Side-chain substitutions in a nanobody designed against a WG repeat-containing protein

The target was a WG repeat-containing protein from Methylobacteriaceae, or possibly one domain of it. Its site combined strands and loops rich in charged residues with a short helix and neighbouring nonpolar side chains.

Target sequence: MSREIVRDRAGRVLGWYEDNGISGRINARDASGRWIGFYDKKLNETRDPGGRLLAKGNVLPSLIFRP

Starting nanobody: QVQLQESGGGLVQPGSSLRLSCAASGFTFSEYNMHWVRQAPGKGPEWVSSINPKGDITNYATSVKGRFSISRDNPSKTLYLQMNSLRPEDSAVYYCARMGPTITYSPSDGKVYRGQGTQVTVSS

Predicted complex (target, then binder):
Amino acid sequence: MSREIVRDRAGRVLGWYEDNGISGRINARDASGRWIGFYDKKLNETRDPGGRLLAKGNVLPSLIFRP
Amino acid sequence: QVQLQESGGGLVQPGSSLRLSCAASGFTFSEYNMHWVRQAPGKGPEWVSSINPKGDITNYATSVKGRFSISRDNPSKTLYLQMNSLRPEDSAVYYCARMGPTITYSPSDGKVYRGQGTQVTVSS
Repeated sequence: MSREIVRDRAGRVLGWYEDNGISGRINARDASGRWIGFYDKKLNETRDPGGRLLAKGNVLPSLIFRP
Repeated sequence: QVQLQESGGGLVQPGSSLRLSCAASGFTFSEYNMHWVRQAPGKGPEWVSSINPKGDITNYATSVKGRFSISRDNPSKTLYLQMNSLRPEDSAVYYCARMGPTITYSPSDGKVYRGQGTQVTVSS
């Protein structure tokens, strides 16, 4: 499992990405650890936790960098 | 080491256009998804747009769709954001970002996910 922490300029955690090396997915979690979506590397698609297509391509930053 | 340098910002009137550039070095630019993120005073950072390595898949925040266009030139290692029909709410510091293991100010792996940013101010 690799994990990349996303922080703002002040060092506060905004969320993180997780890759277990097995599923072919990169999961995104918010600062509280809630699963908020994933990127499927093989299909090149970003989806919400229910599997609904959000976009073709990797837009996981759209789930972490929210207004 | 990964370096990103934004340019092209300025002070403009509503309805104006600007083209932002981001010069990249220290990594194989053509292999990475690239993004624009902006941050207005007193607000958290907001994702603006994304582009895939090949440059043929683009995505935009709903607030900018139809007005902004992301592009890249892989030979020159340059990312662009064409901003048309600018509005006061577009005023922010704009950052280009490589999304991968490091998209924050993390010194642990020596990579920088964004540059210093370029200021865009839209006011009458």

Numbering is sequential along each chain and follows no antibody scheme. All structures and binding effects described here were computed, and none was measured.

In the starting model, binder His35, Val37, Pro45, Trp47 and Met99 covered a patch formed by target Val59, Pro61, Ser62 and Phe65. Binder Trp47 and Asn59 hydrogen-bonded to the backbone of target Phe65 and Lys56, respectively. Each variant was made from, and compared with, the best design so far, called the working design.

1. Serine 50 to arginine in CDR2 was combined with glycine 100 to glutamate, threonine 104 to glutamine and tyrosine 105 to tryptophan in CDR3. Ser50 had grazed target Asn58 and Val59, Gly100 target Glu4 and Tyr17, and Thr104 target Ile5 and Arg7. The substitutions were expected to lower affinity greatly. No reliable complex emerged, although crowding at formerly small residues was a possible cause.

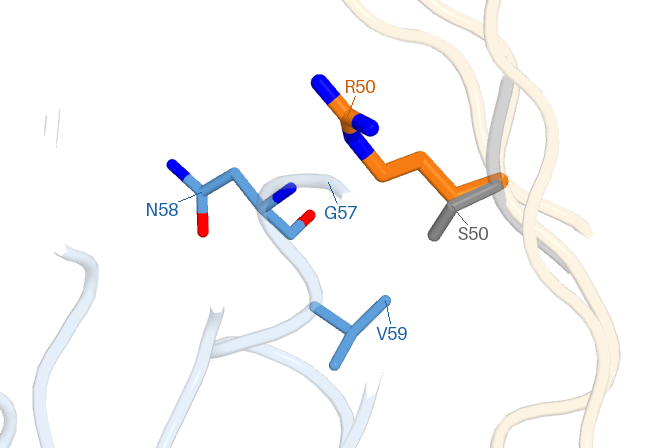
Serine 50 (gray) to arginine (orange) is shown beside target Gly57, Asn58 and Val59 (blue). Here and below, any dashes link polar atoms that lie close in one sampled model; the text counts only contacts that most of the models share.

2. Threonine 104 to tyrosine and tyrosine 105 to asparagine replaced, respectively, a residue brushing target Ile5 and Arg7 and one without a regular partner. Against the working design, the pair likely lost heavily on binding. The binder could not be placed reliably, leaving the cause unknown.

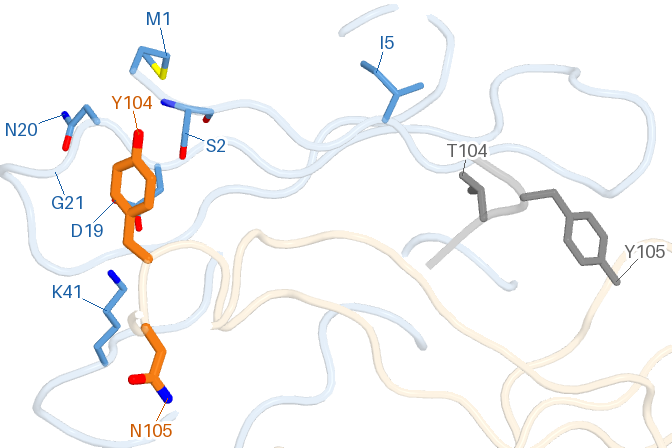
Threonine 104 to tyrosine and tyrosine 105 to asparagine are overlaid on the earlier pose near target Ser2, Ile5 and Asp19.

3. Isoleucine 103 to tryptophan enlarged a CDR3 residue that had no persistent target contact. Predicted affinity roughly matched that of the working design, which was retained. Trp103 lay against target Asp19, Ile26 and Lys41, suggesting that covering this partly charged surface with a large ring brought little net benefit.

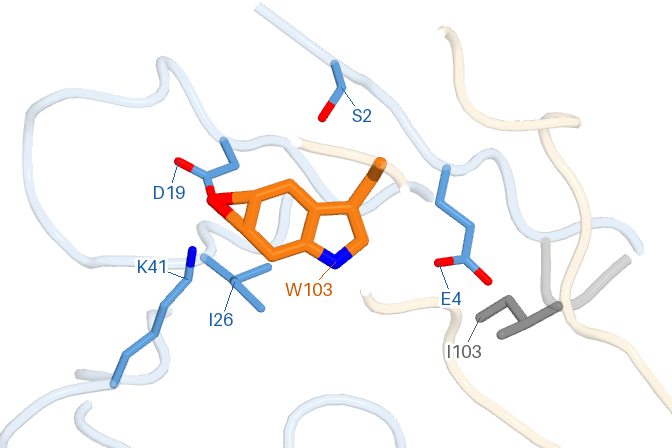
Isoleucine 103 to tryptophan appears in the new pose with target Asp19, Ile26 and Lys41.

4. Isoleucine 103 to leucine and tyrosine 105 to isoleucine altered residues lacking stable contacts. The pair was expected to raise affinity and was carried forward. Leu103 met target Glu4 and Tyr17 and formed a backbone hydrogen bond with target Ser2, while Ile105 remained free. Binder Pro45 also reached target Leu14, and binder Arg114 bonded to the backbone of target Arg7. The loop may have settled better, though neither substitution was isolated.

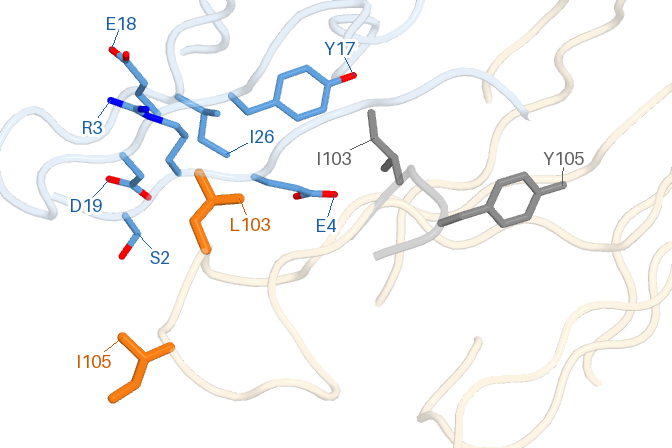
Isoleucine 103 to leucine and tyrosine 105 to isoleucine appear in the new pose with target Ser2, Glu4 and Tyr17.

5. Asparagine 59 to serine accompanied glycine 100 to asparagine, leucine 103 to valine and valine 112 to leucine. Asn59 had engaged target Lys56 and Val59, and the others lay around target Glu4, with Val112 also against target Val6. Predicted affinity fell sharply. No dependable pose remained, perhaps because several contacts were disturbed together.

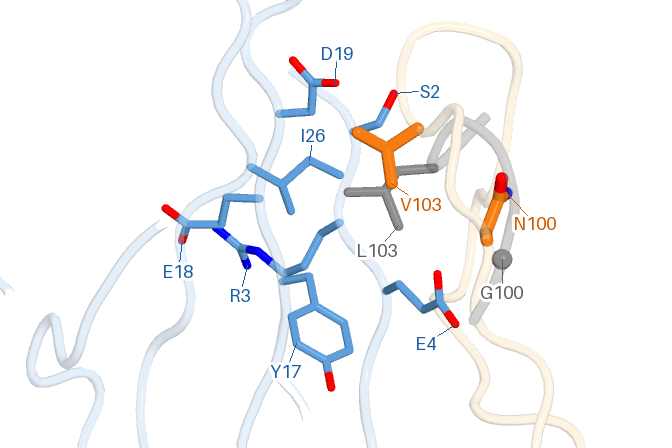
Leucine 103 to valine and glycine 100 to asparagine are shown with target Ser2, Glu4 and Tyr17.

6. Histidine 35 to methionine replaced the CDR1 ring resting on target Pro61, and asparagine 59 to tryptophan replaced the CDR2 amide bonded to target Lys56. The pair was expected to lower affinity greatly. The complex was unresolved, but losing both ring packing and a compact hydrogen-bonding group was a plausible explanation.

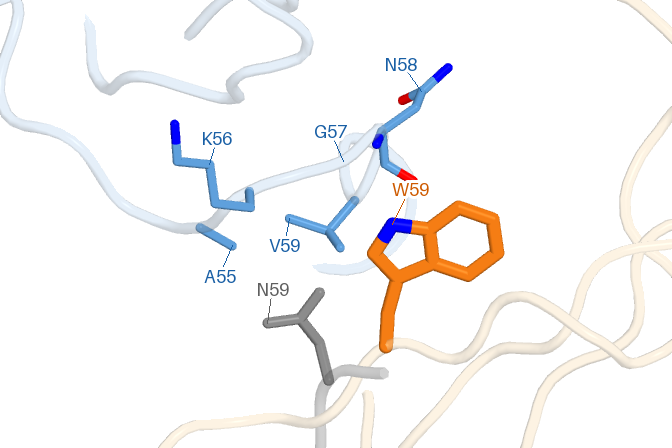
Asparagine 59 to tryptophan is shown with target Lys56 and Val59.

7. Asparagine 33 to arginine changed a CDR1 residue grazing target Asn58, and valine 112 to isoleucine changed one against target Glu4 and Val6. The variant likely lost on binding by a wide margin. Without a trustworthy pose, the effects of positive charge and added bulk could not be separated.

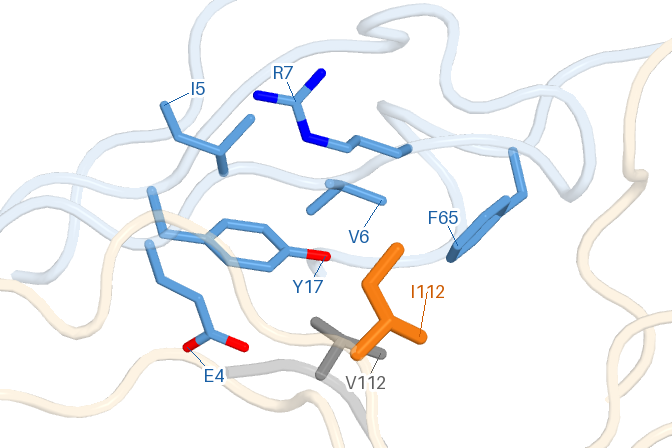
Valine 112 to isoleucine is overlaid on the earlier pose near target Glu4 and Val6.

8. Proline 101 to asparagine and threonine 102 to glycine altered a CDR3 segment with no lasting target contact. Predicted affinity increased, and this became the working design. Asn101 rested on target Ile26, and the Gly102 backbone hydrogen-bonded to target Ser2 and Glu4. A more flexible backbone may have allowed these bonds, outweighing a new approach of binder Arg114 to the like-charged target Arg9.

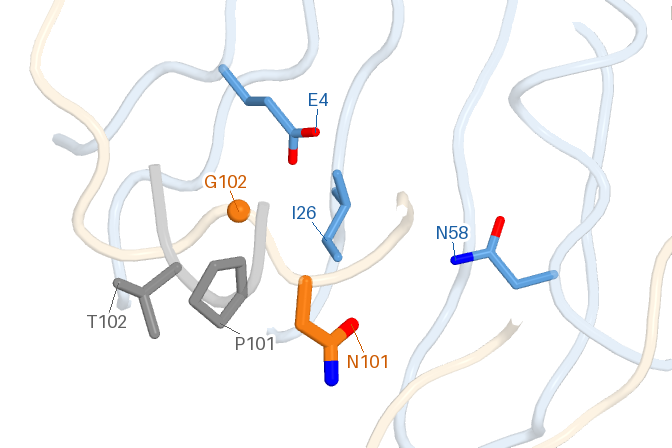
Proline 101 to asparagine and threonine 102 to glycine appear in the new pose with target Glu4, Ile26 and Asn58.

9. Asparagine 59 to histidine, asparagine 101 to proline and glycine 102 to tyrosine altered the partners of target Lys56, Ile26, Ser2 and Glu4, while tyrosine 113 to asparagine changed an unengaged residue. Together they were expected to lower affinity greatly. The binder shifted, with Pro101 against target Tyr17 and Pro61, and Tyr102 against target Tyr17 and Ile26 and bonded to target Asn58. These gains apparently failed to offset the former hydrogen bonds of binder positions 59 and 102 and the separation of binder Trp47 from target Val59.

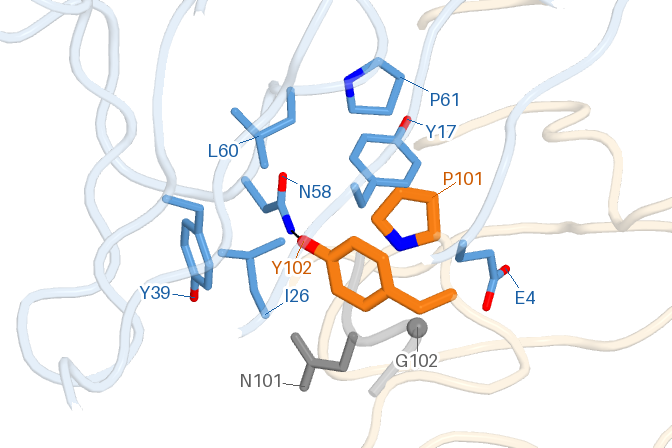
Glycine 102 to tyrosine and asparagine 101 to proline are shown with target Tyr17, Ile26, Asn58 and Pro61.

10. Glycine 100 to glutamate joined asparagine 101 to tyrosine, lysine 111 to arginine and tyrosine 113 to phenylalanine. Only Asn101 had made substantial contact, with target Ile26. The variant likely lost heavily on binding. No credible pose emerged, so repulsion between binder Glu100 and target Glu4 remained conjecture.

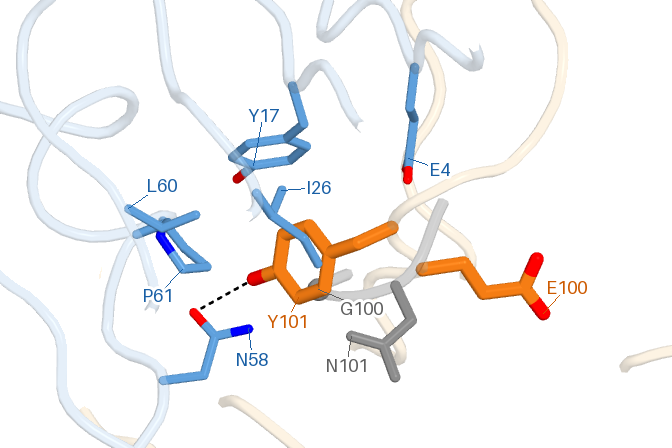
Asparagine 101 to tyrosine and glycine 100 to glutamate are shown with target Glu4, Ile26 and Asn58.

11. Leucine 103 to isoleucine and isoleucine 105 to tyrosine restored the starting residues. By now Leu103 only skimmed target Asp19 and Lys41, and Ile105 target Ser2. Predicted affinity approximately matched the working design, which stayed unchanged. Neither restored residue held a contact, suggesting that the benefit in variant 4 had depended on the neighbouring loop sequence.

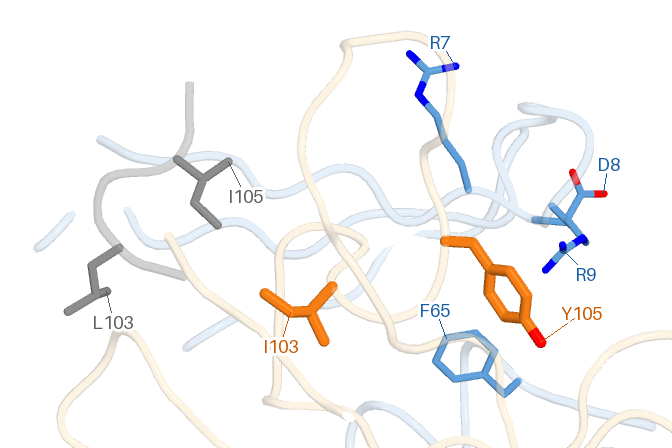
Leucine 103 to isoleucine and isoleucine 105 to tyrosine appear in the new pose with target Arg7, Arg9 and Phe65.

12. Glycine 102 to isoleucine replaced the residue bonded to target Ser2 and Glu4, alongside leucine 103 to isoleucine near target Asp19 and Lys41. The pair was expected to lower affinity. Ile102 lay against target Glu4, Tyr17 and Ile26 without the backbone bonds, and Ile103 was disengaged. Nonpolar contact was probably a poor exchange for those bonds.

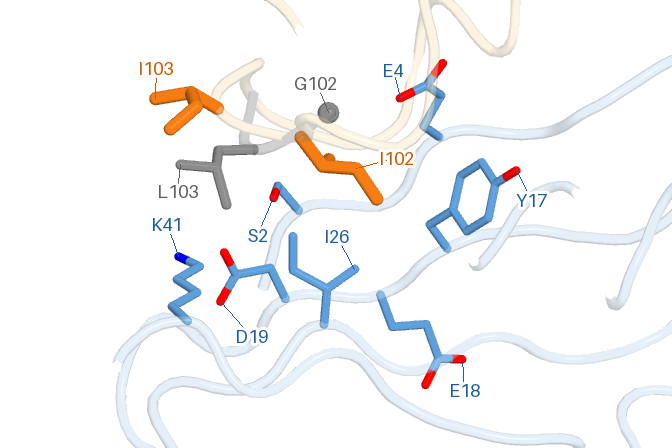
Glycine 102 to isoleucine and leucine 103 to isoleucine are shown with target Ser2, Glu4, Tyr17 and Ile26.

13. Histidine 35 to phenylalanine came with serine 50 to valine, isoleucine 105 to glutamate and serine 106 to arginine. His35 had rested on target Pro61, whereas the others made only glancing contacts. The variant likely lost substantially on binding. Its pose was uncertain, and no individual cause could be assigned.

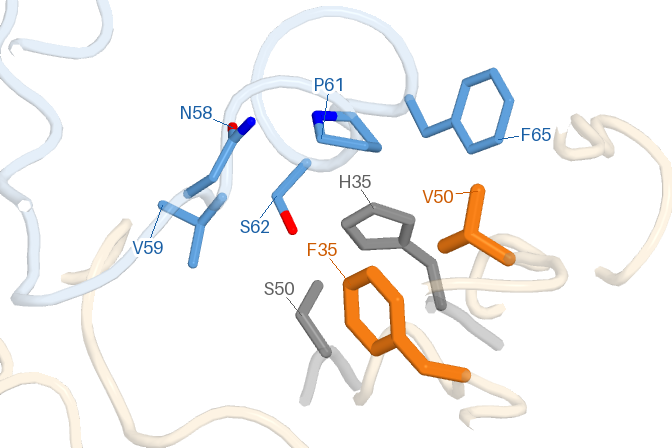
Histidine 35 to phenylalanine and serine 50 to valine are shown with target Asn58, Val59 and Pro61.

14. Arginine 98 to leucine and serine 106 to arginine changed CDR3 residues lightly touching target Glu4 and Arg3, respectively. Predicted affinity decreased steeply. The binder shifted, leaving Leu98 without a partner and Arg106 just reaching target Glu4. Such marginal contacts did not explain the size of the loss.

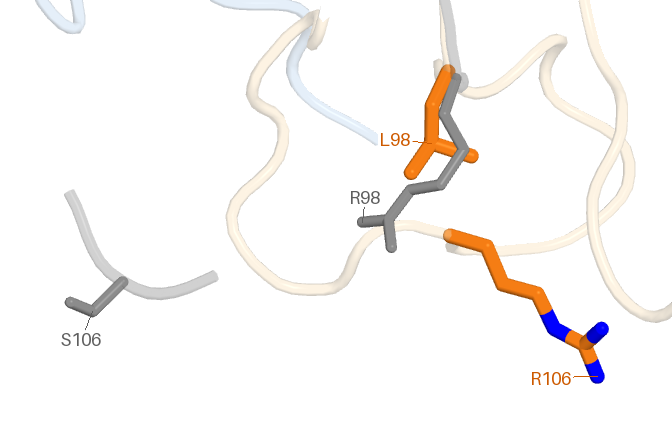
Arginine 98 to leucine and serine 106 to arginine appear in the new pose, with no target residue close enough to draw.

15. Glycine 100 to isoleucine added a branched side chain where the binder had grazed target Glu4 and Asn58. It was expected to lower affinity. Ile100 pressed against target Glu4, possibly shielding the carboxylate from water without offering a polar partner, or restricting the loop.

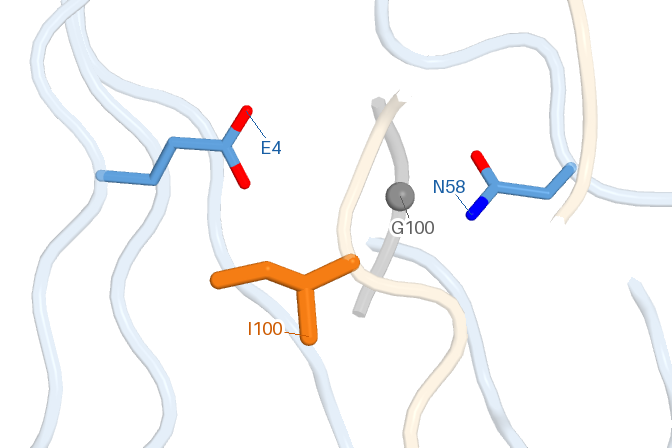
Glycine 100 to isoleucine is shown with target Glu4 and Asn58.

16. Asparagine 59 to histidine accompanied arginine 98 to leucine, leucine 103 to isoleucine and tyrosine 113 to phenylalanine. Only Asn59 had been firmly engaged, with target Lys56 and Val59. The variant likely lost heavily on binding. It gave no reliable structure, but the same substitutions at positions 59 and 98 had featured in earlier large losses, making both suspect.

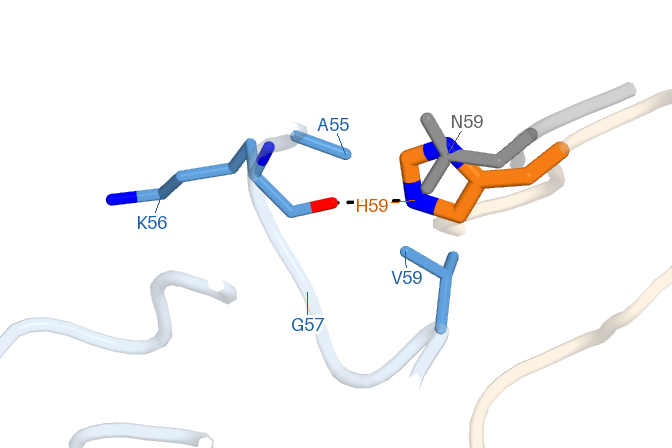
Asparagine 59 to histidine is shown with target Lys56 and Val59.

17. Asparagine 33 to aspartate added negative charge, with little change of shape, where the binder brushed target Asn58. Predicted affinity increased, and the substitution was kept. The contact remained marginal and did not explain the gain. Longer-range attraction to basic target residues was possible, and consistent with the loss in variant 7, which carried arginine here.

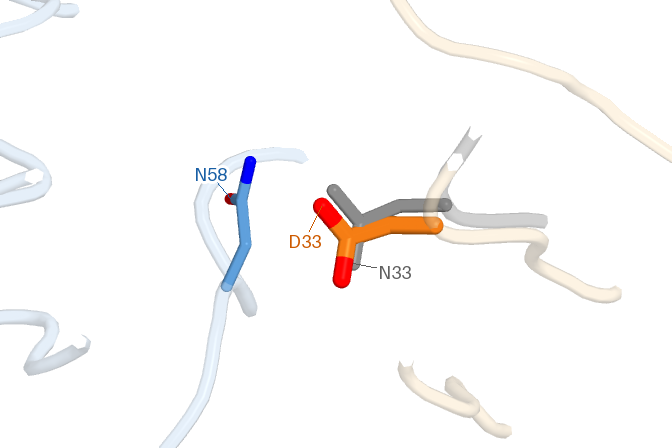
Asparagine 33 to aspartate is shown with target Asn58.

18. Lysine 54 to glutamate and glycine 55 to glutamate in CDR2 joined leucine 103 to glutamine and lysine 111 to methionine in CDR3, all at positions then lacking stable contacts. The set was expected to raise affinity and was carried forward. In a shifted pose, Gln103 formed a backbone hydrogen bond with target Lys41, and Met111 covered target Pro61 and Phe65, the latter losing contact with binder Val37. The new bond, the nonpolar packing or the greater negative charge could each have contributed.

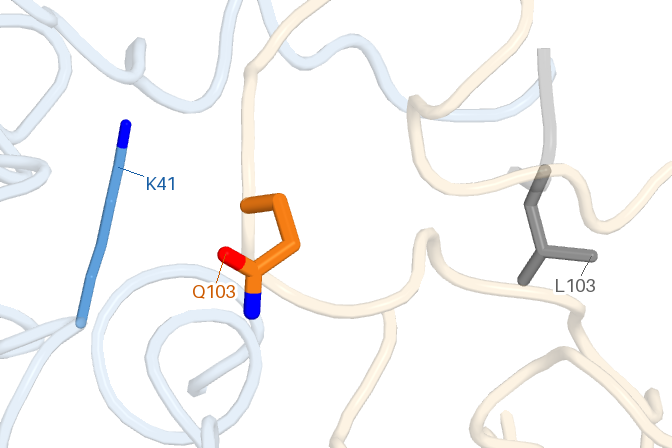
Leucine 103 to glutamine appears in the new pose with target Lys41.

19. Aspartate 33 to asparagine and serine 106 to glutamate changed residues grazing target Asn58 and Glu4, respectively. Against the working design, the pair likely lost on binding. Neither new residue held a contact. Undoing the gain of variant 17 was a plausible cause, although binder Glu106 may have contributed.

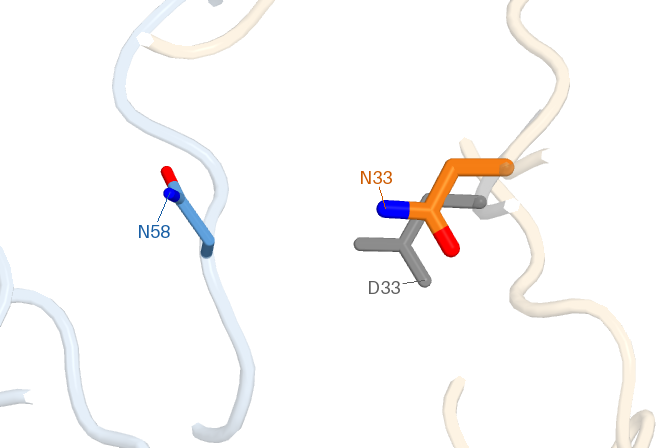
Aspartate 33 to asparagine is shown with target Asn58.

The best design overall was variant 18, which built on variants 4, 8 and 17. It was predicted to bind far better than the starting nanobody, and its interface was modelled with confidence.

Final nanobody: QVQLQESGGGLVQPGSSLRLSCAASGFTFSEYDMHWVRQAPGKGPEWVSSINPEEDITNYATSVKGRFSISRDNPSKTLYLQMNSLRPEDSAVYYCARMGNGQTISPSDGMVYRGQGTQVTVSS

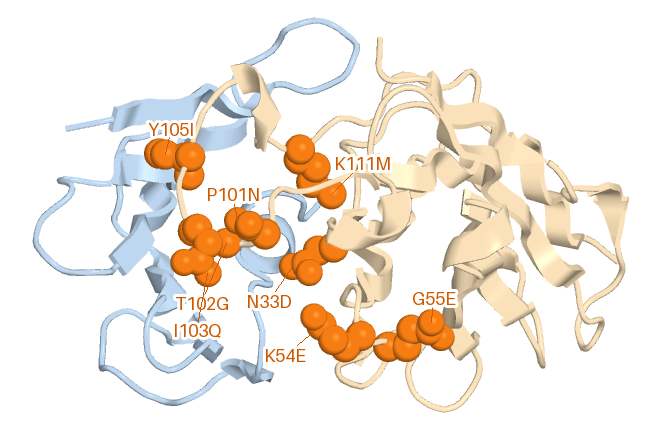
The final complex shows the target in pale blue, the binder in pale orange and the side chains differing from the start as orange spheres.

The predictions favored a binder that covered the target patch of Val59, Pro61 and Phe65 with rings and nonpolar side chains: His35, Pro45, Trp47, Met99 and Met111. Beside it, binder Ile57 and the small amide of Asn59 held target Lys56, while binder Tyr95, Tyr113 and the Gly115 backbone engaged target Arg9. Binder Gln103 made a backbone bond to target Lys41, and the aliphatic Ile105 lay across the target strands around Glu4, Tyr17 and Ile26.

On the binder, single substitutions supported aspartate over asparagine at position 33 and glycine over isoleucine at 100, while tryptophan at 103 added contact without predicted benefit. Combined substitutions, which were weaker evidence, favored a flexible Asn101 and Gly102 and a more acidic CDR2. They argued against replacing His35, Asn59 or Arg98, adding bulk at 50 or 102, and placing arginine at 33 or a charged residue at 106.